# Reshaping a nanobody against a bacterial glycosyltransferase

Our target is a glycosyltransferase from Pseudomonas helleri, possibly just one domain of it. The site combines loops, which offer aromatic rings and exposed backbone, with helices carrying hydrophobic side chains and several arginines.

Here is the target: MSRSLMRISNFQNLTSVDNKLISFVNPHSYLILRNDKKTLNSVDVWLSDGSIIPIIMRFFGFAVTRSSFDYSSIAETIFNSCKSLNKSVAIIGSDKSSNSYFVESLERKYNLHIIFSRDGYFNEVEYKQCLDQLVSLDPDVIVTGMGTPSQEKFLIDLRELGWKGTGFTCGGFIHQTKLNQGAYYPPLINSLNLRFLYRMWKEPRTIQRYLLRYPVACCLIISDLISKRLTGNS

And here is our starting nanobody: EVKLVESGGGLVQPGGSLRLSCAASGSIISLAEMGWYRQTPGKQRDLVADILYSGLTTYGDSVKGRFTISRDNTKNTVYLQMNSLKPEDTAVYYCYGYTDGDHDYWGQGTQVTVSS

Predicted complex (target, then binder):
């Protein structure tokens, strides 16, 4: 079998992943990444975003837990550690207004040393310029949210150019931070952690993704666990 | 910002074929999903076909076996080959794209009419 093996770990703390590239996988991004040999081999740490993959993997005897880059999971721990360890931070991704809002919220909430920020919608020249700027600035930590697979490719390109810091992908977290500032959820939905179901009801295209994609993803995850193309902590 | 531009629609006789294409422009960001929905007046948009960046496809039941979706990731372009067209395939076909981060993008739509 020439397919790459993905091993899913658990997050412990910022120092345990120092100078590594860290990305997150959920059922949807698993479908995108499972056959991408370069990405699987170049990202150092894979964490499980959301609960579905950990639930399935625990049935197979792995001790994998949810580690999402959001404030309900590990984001606050990462940002607090960046402050206490005096790390320089760069934030790349999302649209310009979402990125600016996110950076301002991080500076306000955590007083972080953010030395660079930029939206994730580059043309080819801008992309190369951004990579060169980041290599020159040499931030200790980069958080990038450009979605799968762009965010992983961005960090890999930086590593190939010689940047040696710690890189996290964060998916839609930058964008969601702005949307949630303006988004309305009825208080009952928030108090019962039913935002997922409420969003499915309000956004019909989201229903198509979950009903059509997730069953396929779960089948492939199970198949990959059986064939040992997917593993995790014991 | 990503813009989606459809092409290839038109009028065709029953049993004929059309090939739709849709190119993303404005950014080099990769689209995790690309695909096609169609809409007849007074109805909701229905999934025709979609394709992930990895090549994994999904088809609506009414087009399975007749339509084929493909994509070229280097060009950020998706294609829909429509064979054995029927009058009930008449609709406005919308290209869509999704960056894995909640941004859905829609094209303006292209009319496909299957009629004698």
């Amino acid at each position: 079998m020439s397919r790459s093996l993905m091993r899913i770990s658990n997050f412990q703390n910022l120092t345990s992943v120092d100078n590594k590239l860290i990305s997150f996988v959920n059922p949807h991004s698993y479908l995108i990444l499972r056959n991408d040999k370069k990405t699987l081999n170049s990202v150092d740490v894979w964490l499980s975003d959301g609960s579905i993959i950990p639930i399935i993997m625990r049935f197979f005897g792995f001790a994998v837990t949810r580690s999402s880059f959001d404030y309900s999971s590990i984001a606050e721990t990462i940002f607090n550690s960046c402050k206490s360890l005096n790390k320089s931070v760069a934030i790349i991704g999302s649209d310009k207004s979402s990125n600016s809002y996110f950076v301002e919220s991080l500076e306000r909430k955590y007083n972080l040393h953010i030395i660079f920020s930029r939206d994730g919608y580059f043309n080819e020249v801008e992309y190369k310029q951004c990579l060169d700027q980041l290599v020159s600035l040499d931030p200790d930590v980069i958080v990038t949210g450009m979605g799968t697979p762009s965010q992983e490719k961005f960090l890999i390109d930086l590593r190939e150019l010689g940047w040696k810091g710690t890189g996290f992908t964060c998916g839609g977290f930058i964008h969601q931070t702005k949307l949630n500032q303006g988004a309305y959820y009825p208080p009952l939905i928030n108090s019962l952690n039913l935002r997922f179901l409420y969003r499915m009801w309000k956004e019909p295209r989201t229903i198509q993704r979950y009903l059509l994609r997730y069953p396929v993803a779960c089948c492939l995850i199970i198949s990959d666990l059986i064939s040992k193309r997917l593993t995790g902590n014991s | 910002e990503v813009k989606l531009v459809e092409s290839g629609g038109g009028l065709v006789q029953p049993g004929g074929s059309l090939r739709l294409s849709c190119a993303a422009s404005g950014s080099i960001i990769s689209l995790a999903e690309m695909g096609w929905y169609r809409q007849t007046p007074g109805k909701q948009r229905d999934l025709v076909a979609d394709i992930l960046y990895s090549g994994l496809t999904t088809y609506g039941d009414s087009v399975k076996g007749r339509f084929t979706i493909s994509r070229d990731n280097t060009k950020n372009t998706v294609y829909l080959q429509m064979n054995s067209l029927k009058p009930e395939d008449t609709a406005v076909y919308y290209c869509y794209g999704y960056t894995d981060g909640d941004h859905d993008y829609w094209g303006q739509g292209t009319q496909v009419t299957v009629s004698s």

Nothing here is measured: structures and outcomes alike are computed. Numbering runs sequentially along each chain, without an antibody scheme. Each round makes replacements in the best binder so far, which I call the template.

## Round 1: Leu30 and Ser102

We begin with leucine in place of Ser30 in CDR1 and serine in place of Asp102 in CDR3. Ser30 touches the target's Pro149 and Ser150, and Asp102 its His175.

Predicted binding is about unchanged, so the template stays. Leu30 reaches target Lys153, while Ser102 finds no lasting partner. A gain may be cancelling a loss.

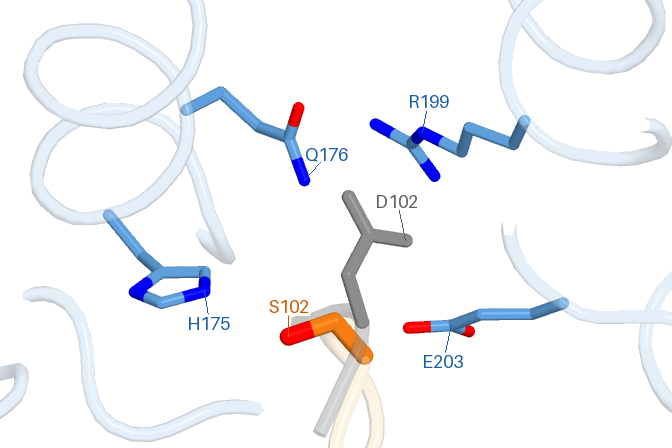
Serine (new, orange) in place of Asp102 (old, gray), with target His175, Gln176, Arg199 and Glu203 in blue. Throughout, dashed lines are the polar contacts of just the one model drawn; a bond that most other predictions lack is treated as absent in the text.

## Round 2: Val27

Next comes valine in place of Ser27, a CDR1 residue that rests against target Tyr121 and hydrogen-bonds to the backbone of neighboring Phe122.

My expectation from the modelling is much weaker binding, and we keep serine. No reliable pose emerges, but valine's lack of a hydroxyl for that bond is a plausible cause.

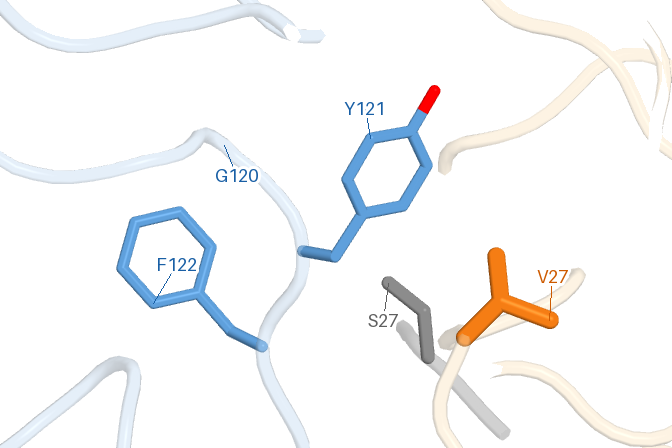
Valine in place of Ser27, with target Gly120, Tyr121 and Phe122.

## Round 3: Ile52

Now try isoleucine in place of Leu52, which lies in CDR2 against target Leu31 and Arg213.

This is predicted to make a tighter binder, and it becomes the template. Ile52 keeps the same partners, and binder Ser30 gains a hydrogen bond to target Ser150. Isoleucine's branching may fit better, though the local contacts don't show why.

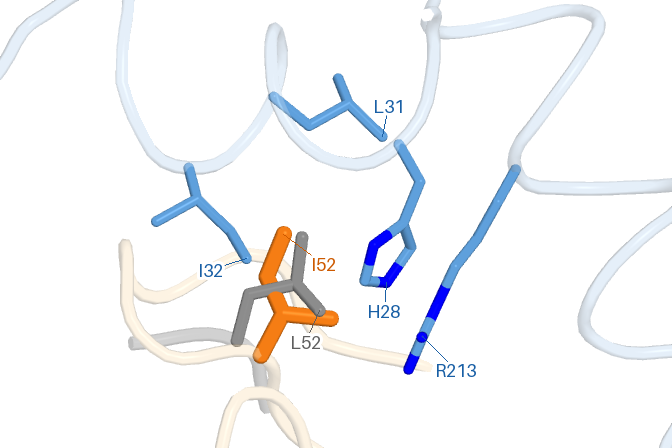
Isoleucine in place of Leu52, with target His28, Leu31, Ile32 and Arg213.

## Round 4: Gly102

Consider glycine in place of Asp102, which in this template hydrogen-bonds to target Tyr121 and His175.

Computed affinity drops sharply, so aspartate stays. Gly102 only grazes target Arg199, and binder Ser30 loses its new bond. Since serine was tolerated in the first round's pair, glycine's flexibility may matter alongside the missing bonds.

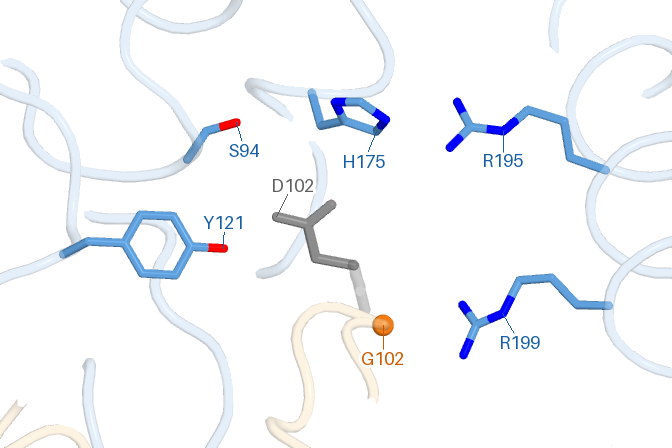
Glycine in place of Asp102, with target Tyr121, His175 and Arg199.

## Round 5: Glu26, Met29, Met96 and Asn101

CDR1 takes glutamate in place of Gly26 and methionine in place of Ile29; CDR3 takes methionine in place of Tyr96 and asparagine in place of Gly101. Ile29 sits against target Tyr121 and Met146, while the others skim the surface.

The modelled variant engages about as strongly as the template, which we retain. Met29 adds target Gly120, Met96 meets target Arg205, and Asn101 meets target Met146. Extra contact alone apparently isn't enough.

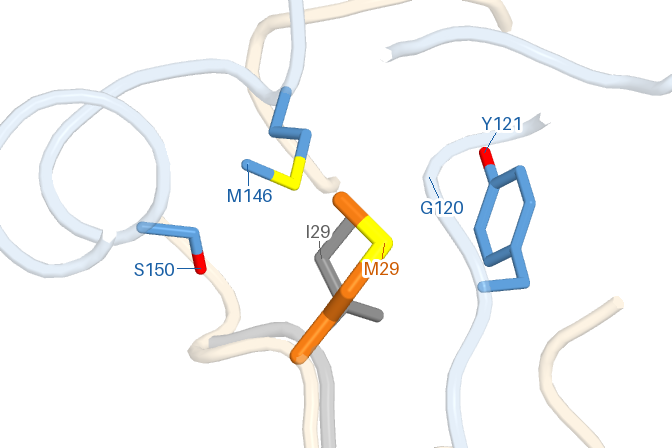
Methionine in place of Ile29, with target Gly120, Tyr121 and Met146.

## Round 6: Leu52 and Gly102

Here we put leucine in place of Ile52, beside target Leu31 and Arg213, and glycine in place of Asp102, the partner of target Tyr121 and His175.

Against the template, this ranks far lower for predicted binding and is dropped. Leu52 keeps those neighbors, but Gly102 has no stable contact, and binder Val2 and Ser27 slip off target Tyr121. Round 4 makes glycine the main suspect.

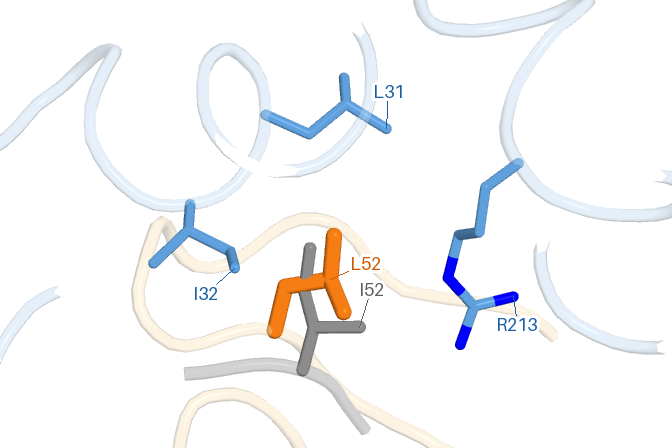
Leucine in place of Ile52, with target Leu31, Ile32 and Arg213.

## Round 7: Arg30 and Ile58

Take arginine in place of Ser30, by target Pro149 and Ser150, with isoleucine in place of Thr58, a CDR2 residue brushing target Leu212 and Arg213.

Predicted binding improves, and both enter the template. Arg30 gives up serine's side-chain bond but lies against target Lys153, despite their like charges. Ile58 nestles against target Arg209, Leu212 and Arg213. Better nonpolar packing may explain it, though we can't credit either replacement alone.

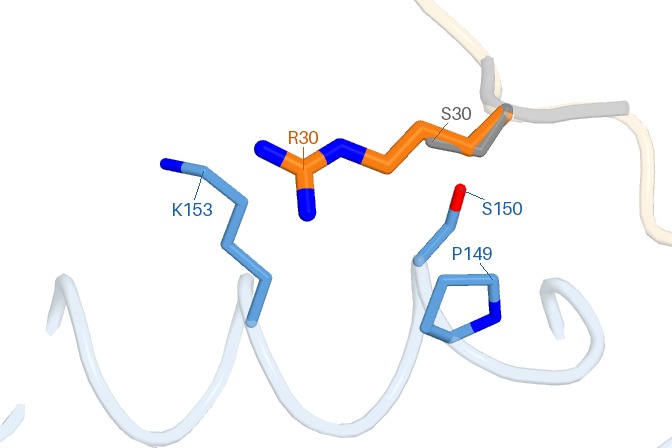
Arginine in place of Ser30, with target Pro149, Ser150 and Lys153.

## Round 8: Asn100

What about asparagine in place of Asp100? This CDR3 residue contacts target Gly147 and hydrogen-bonds to adjacent Thr148.

My reading of the prediction is that binding hardly changes, so the template stands. Asn100 makes only light contacts, and binder His103 loses its hold on target Asp95 and Tyr121. The contacts don't explain why this costs so little.

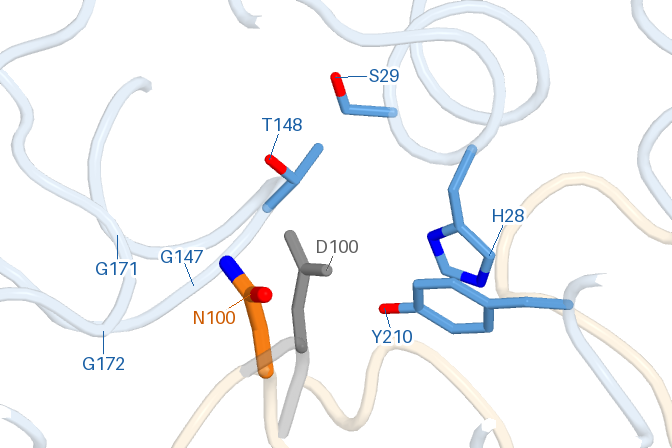
Asparagine in place of Asp100, with target Gly147, Thr148, Gly171, Gly172 and Tyr210.

## Round 9: Glu50, Val56, Met57 and Leu102

CDR2 gets glutamate in place of Asp50, valine in place of Leu56 and methionine in place of Thr57; CDR3 gets leucine in place of Asp102. Asp50 forms salt bridges with target Arg209 and Arg213, Leu56 touches target Leu31 and Arg213, and Thr57 grazes the latter. Asp102 still bonds to target Tyr121 and His175.

The result is expected to be a far looser binder, and we discard it. Glu50 bridges only to target Arg213, Val56 retains target Leu31, and Met57 and Leu102 lack steady partners. Losing the aspartates' polar contacts probably contributes.

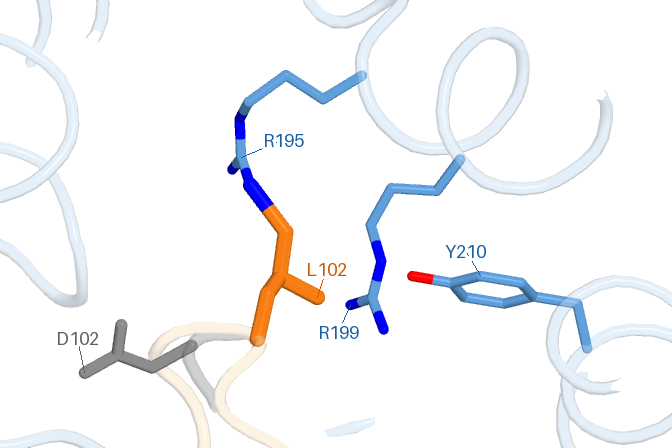
Leucine in place of Asp102, with the old binder laid onto the new pose beside target Arg195, Arg199 and Tyr210.

## Round 10: Leu28, Gly56, Asp101 and Gly105

We try leucine in place of Ile28, aspartate in place of Gly101, and glycine in place of both Leu56 and Tyr105. Ile28, in CDR1, lies along target Phe122, Asn123, Glu124 and Tyr127. Gly101 makes little contact, Leu56 covers target Leu31, and Tyr105, in CDR3, bonds to target Tyr121.

This variant is modelled to engage much less strongly, so nothing carries forward. Leu28 keeps its backbone bond but packs only against target Tyr127, and both new glycines lose contact. Those losses likely outweigh Asp101 reaching target Gly171 and Gly172.

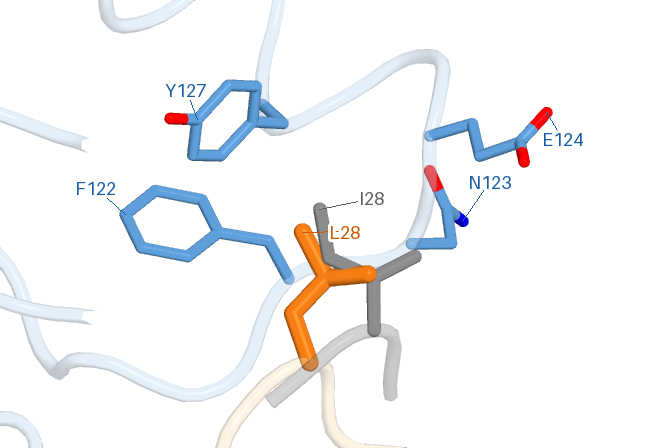
Leucine in place of Ile28, with target Phe122, Asn123, Glu124 and Tyr127.

## Round 11: Ser32, Ala57, Asp101 and Tyr103

Across the three CDRs, we put serine in place of Ala32, alanine in place of Thr57, aspartate in place of Gly101 and tyrosine in place of His103. His103 contacts target Asp95, Tyr121 and His175; the others touch only lightly.

Compared with the template, this ranks higher for predicted binding, and we adopt all four. Ser32 hydrogen-bonds to the backbone of target Thr148, Asp101 fits against target Met146, Gly147 and Gly171, and Tyr103 hydrogen-bonds to target Ser94 and Asp95. Ala57 remains peripheral. Together, they probably match the target's loops more closely.

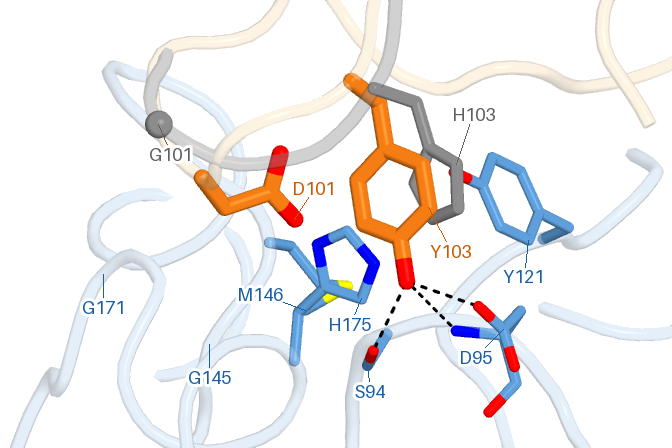
Tyrosine in place of His103 and aspartate in place of Gly101, with target Ser94, Asp95, Met146, Gly171 and His175.

## Round 12: Gln33 and Arg59

Now we have glutamine in place of Glu33 in CDR1 and arginine in place of Tyr59 in CDR2. Glu33 hydrogen-bonds to the target's His28 and pairs with its Arg209 and Arg213. Tyr59 brushes target Leu212.

Predicted binding is greatly reduced, and the template holds. With no trustworthy pose, I can only infer that removing negative charge and adding positive charge suits those arginines poorly.

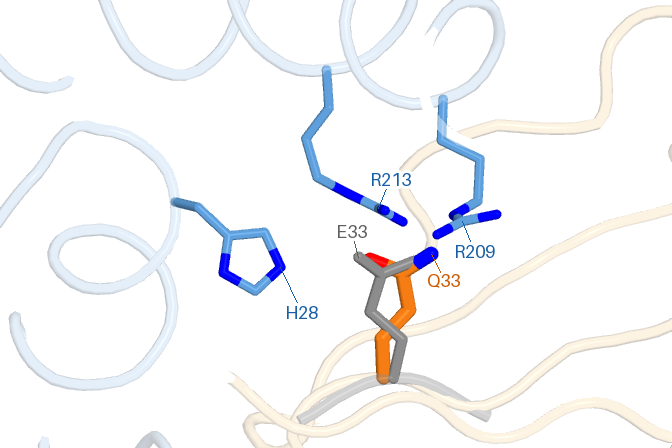
Glutamine in place of Glu33, laid onto the earlier pose beside target His28, Arg209 and Arg213.

## Round 13: Trp28, Trp29, His32 and Tyr58

Picture tryptophan in place of both Ile28 and Ile29, histidine in place of Ser32, and tyrosine in place of Ile58. Their target partners include, respectively, Phe122, Met146, Thr148 and Leu212.

I expect, from the computation, that this weakens binding severely, and we set it aside. The pose shifts: Trp28 loses the backbone bond to target Phe122, Trp29 takes over contact with target Tyr127, and Tyr58 keeps only target Leu212. The combined bulk probably pushes CDR1 out of register.

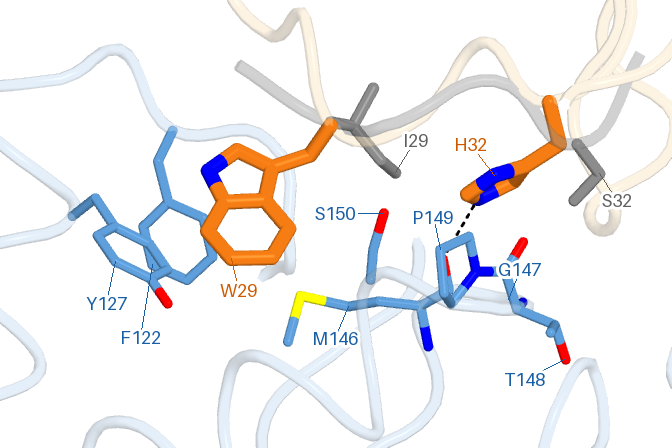
Tryptophan in place of Ile29 and histidine in place of Ser32, with target Phe122, Tyr127, Thr148 and Ser150.

## Round 14: Pro26 and Asp33

Next is proline in place of Gly26, which skims target Phe122, with aspartate in place of Glu33, the partner of target His28, Arg209 and Arg213.

Computed affinity decreases, so neither is kept. Asp33 misses target Arg213, presumably because it is shorter. Pro26 meets target Asn123 but may distort CDR1, since binder Ser27 and Ile28 lose their bonds to target Phe122.

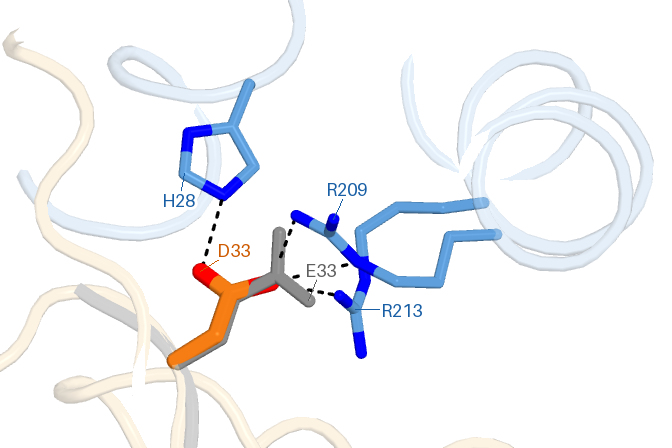
Aspartate in place of Glu33, with target His28, Arg209 and Arg213.

## Round 15: Gly29 and Gln50

Consider glycine in place of Ile29, which rests on target Met146, and glutamine in place of Asp50, which pairs with target Arg209 and Arg213.

The prediction is a much looser binder, so the template stays. There is no dependable pose to inspect, but losing a hydrophobic side chain and a negative charge could both hurt.

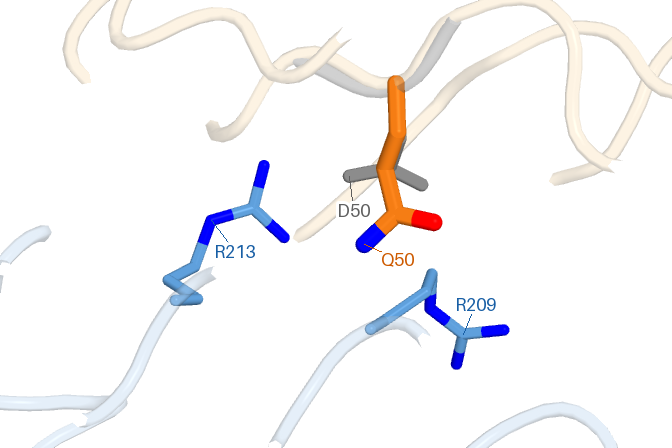
Glutamine in place of Asp50, laid onto the earlier pose beside target Arg209 and Arg213.

## The replacements together

The best design comes from round 11 and carries Arg30, Ser32, Ile52, Ala57, Ile58, Asp101 and Tyr103. It is predicted to bind far better than the start, with a confidently modelled interface.

Its sequence is: EVKLVESGGGLVQPGGSLRLSCAASGSIIRLSEMGWYRQTPGKQRDLVADIIYSGLAIYGDSVKGRFTISRDNTKNTVYLQMNSLKPEDTAVYYCYGYTDDDYDYWGQGTQVTVSS

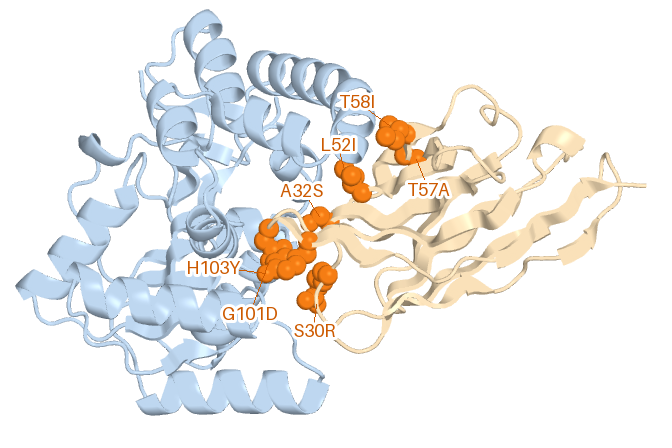
The whole final complex, with the target pale blue, the binder pale orange and side chains that differ from the start as orange spheres.

So what does this target want? The predictions favor acidic Glu33 and Asp50 facing target Arg209 and Arg213, with aliphatic Ile52, Leu56 and Ile58 covering the patch around target Leu31 and Leu212. In CDR1, they favor small, polar Ser27 and moderately sized Ile28 and Ile29, holding the backbone of target Phe122 and covering target Met146.

They also favor polar partners for the target's loops, with binder Ser32, Asp101 and Tyr103 supported as a group. Binder Tyr105 holds target Tyr121, and Asp102 ends up paired with target Gln176 and Arg199.

The predictions argue directly against valine at binder position 27 and glycine at 102. From combined replacements, they also discourage neutralizing the acids that face the arginines, crowding CDR1 with large rings, and trimming contact residues to glycine.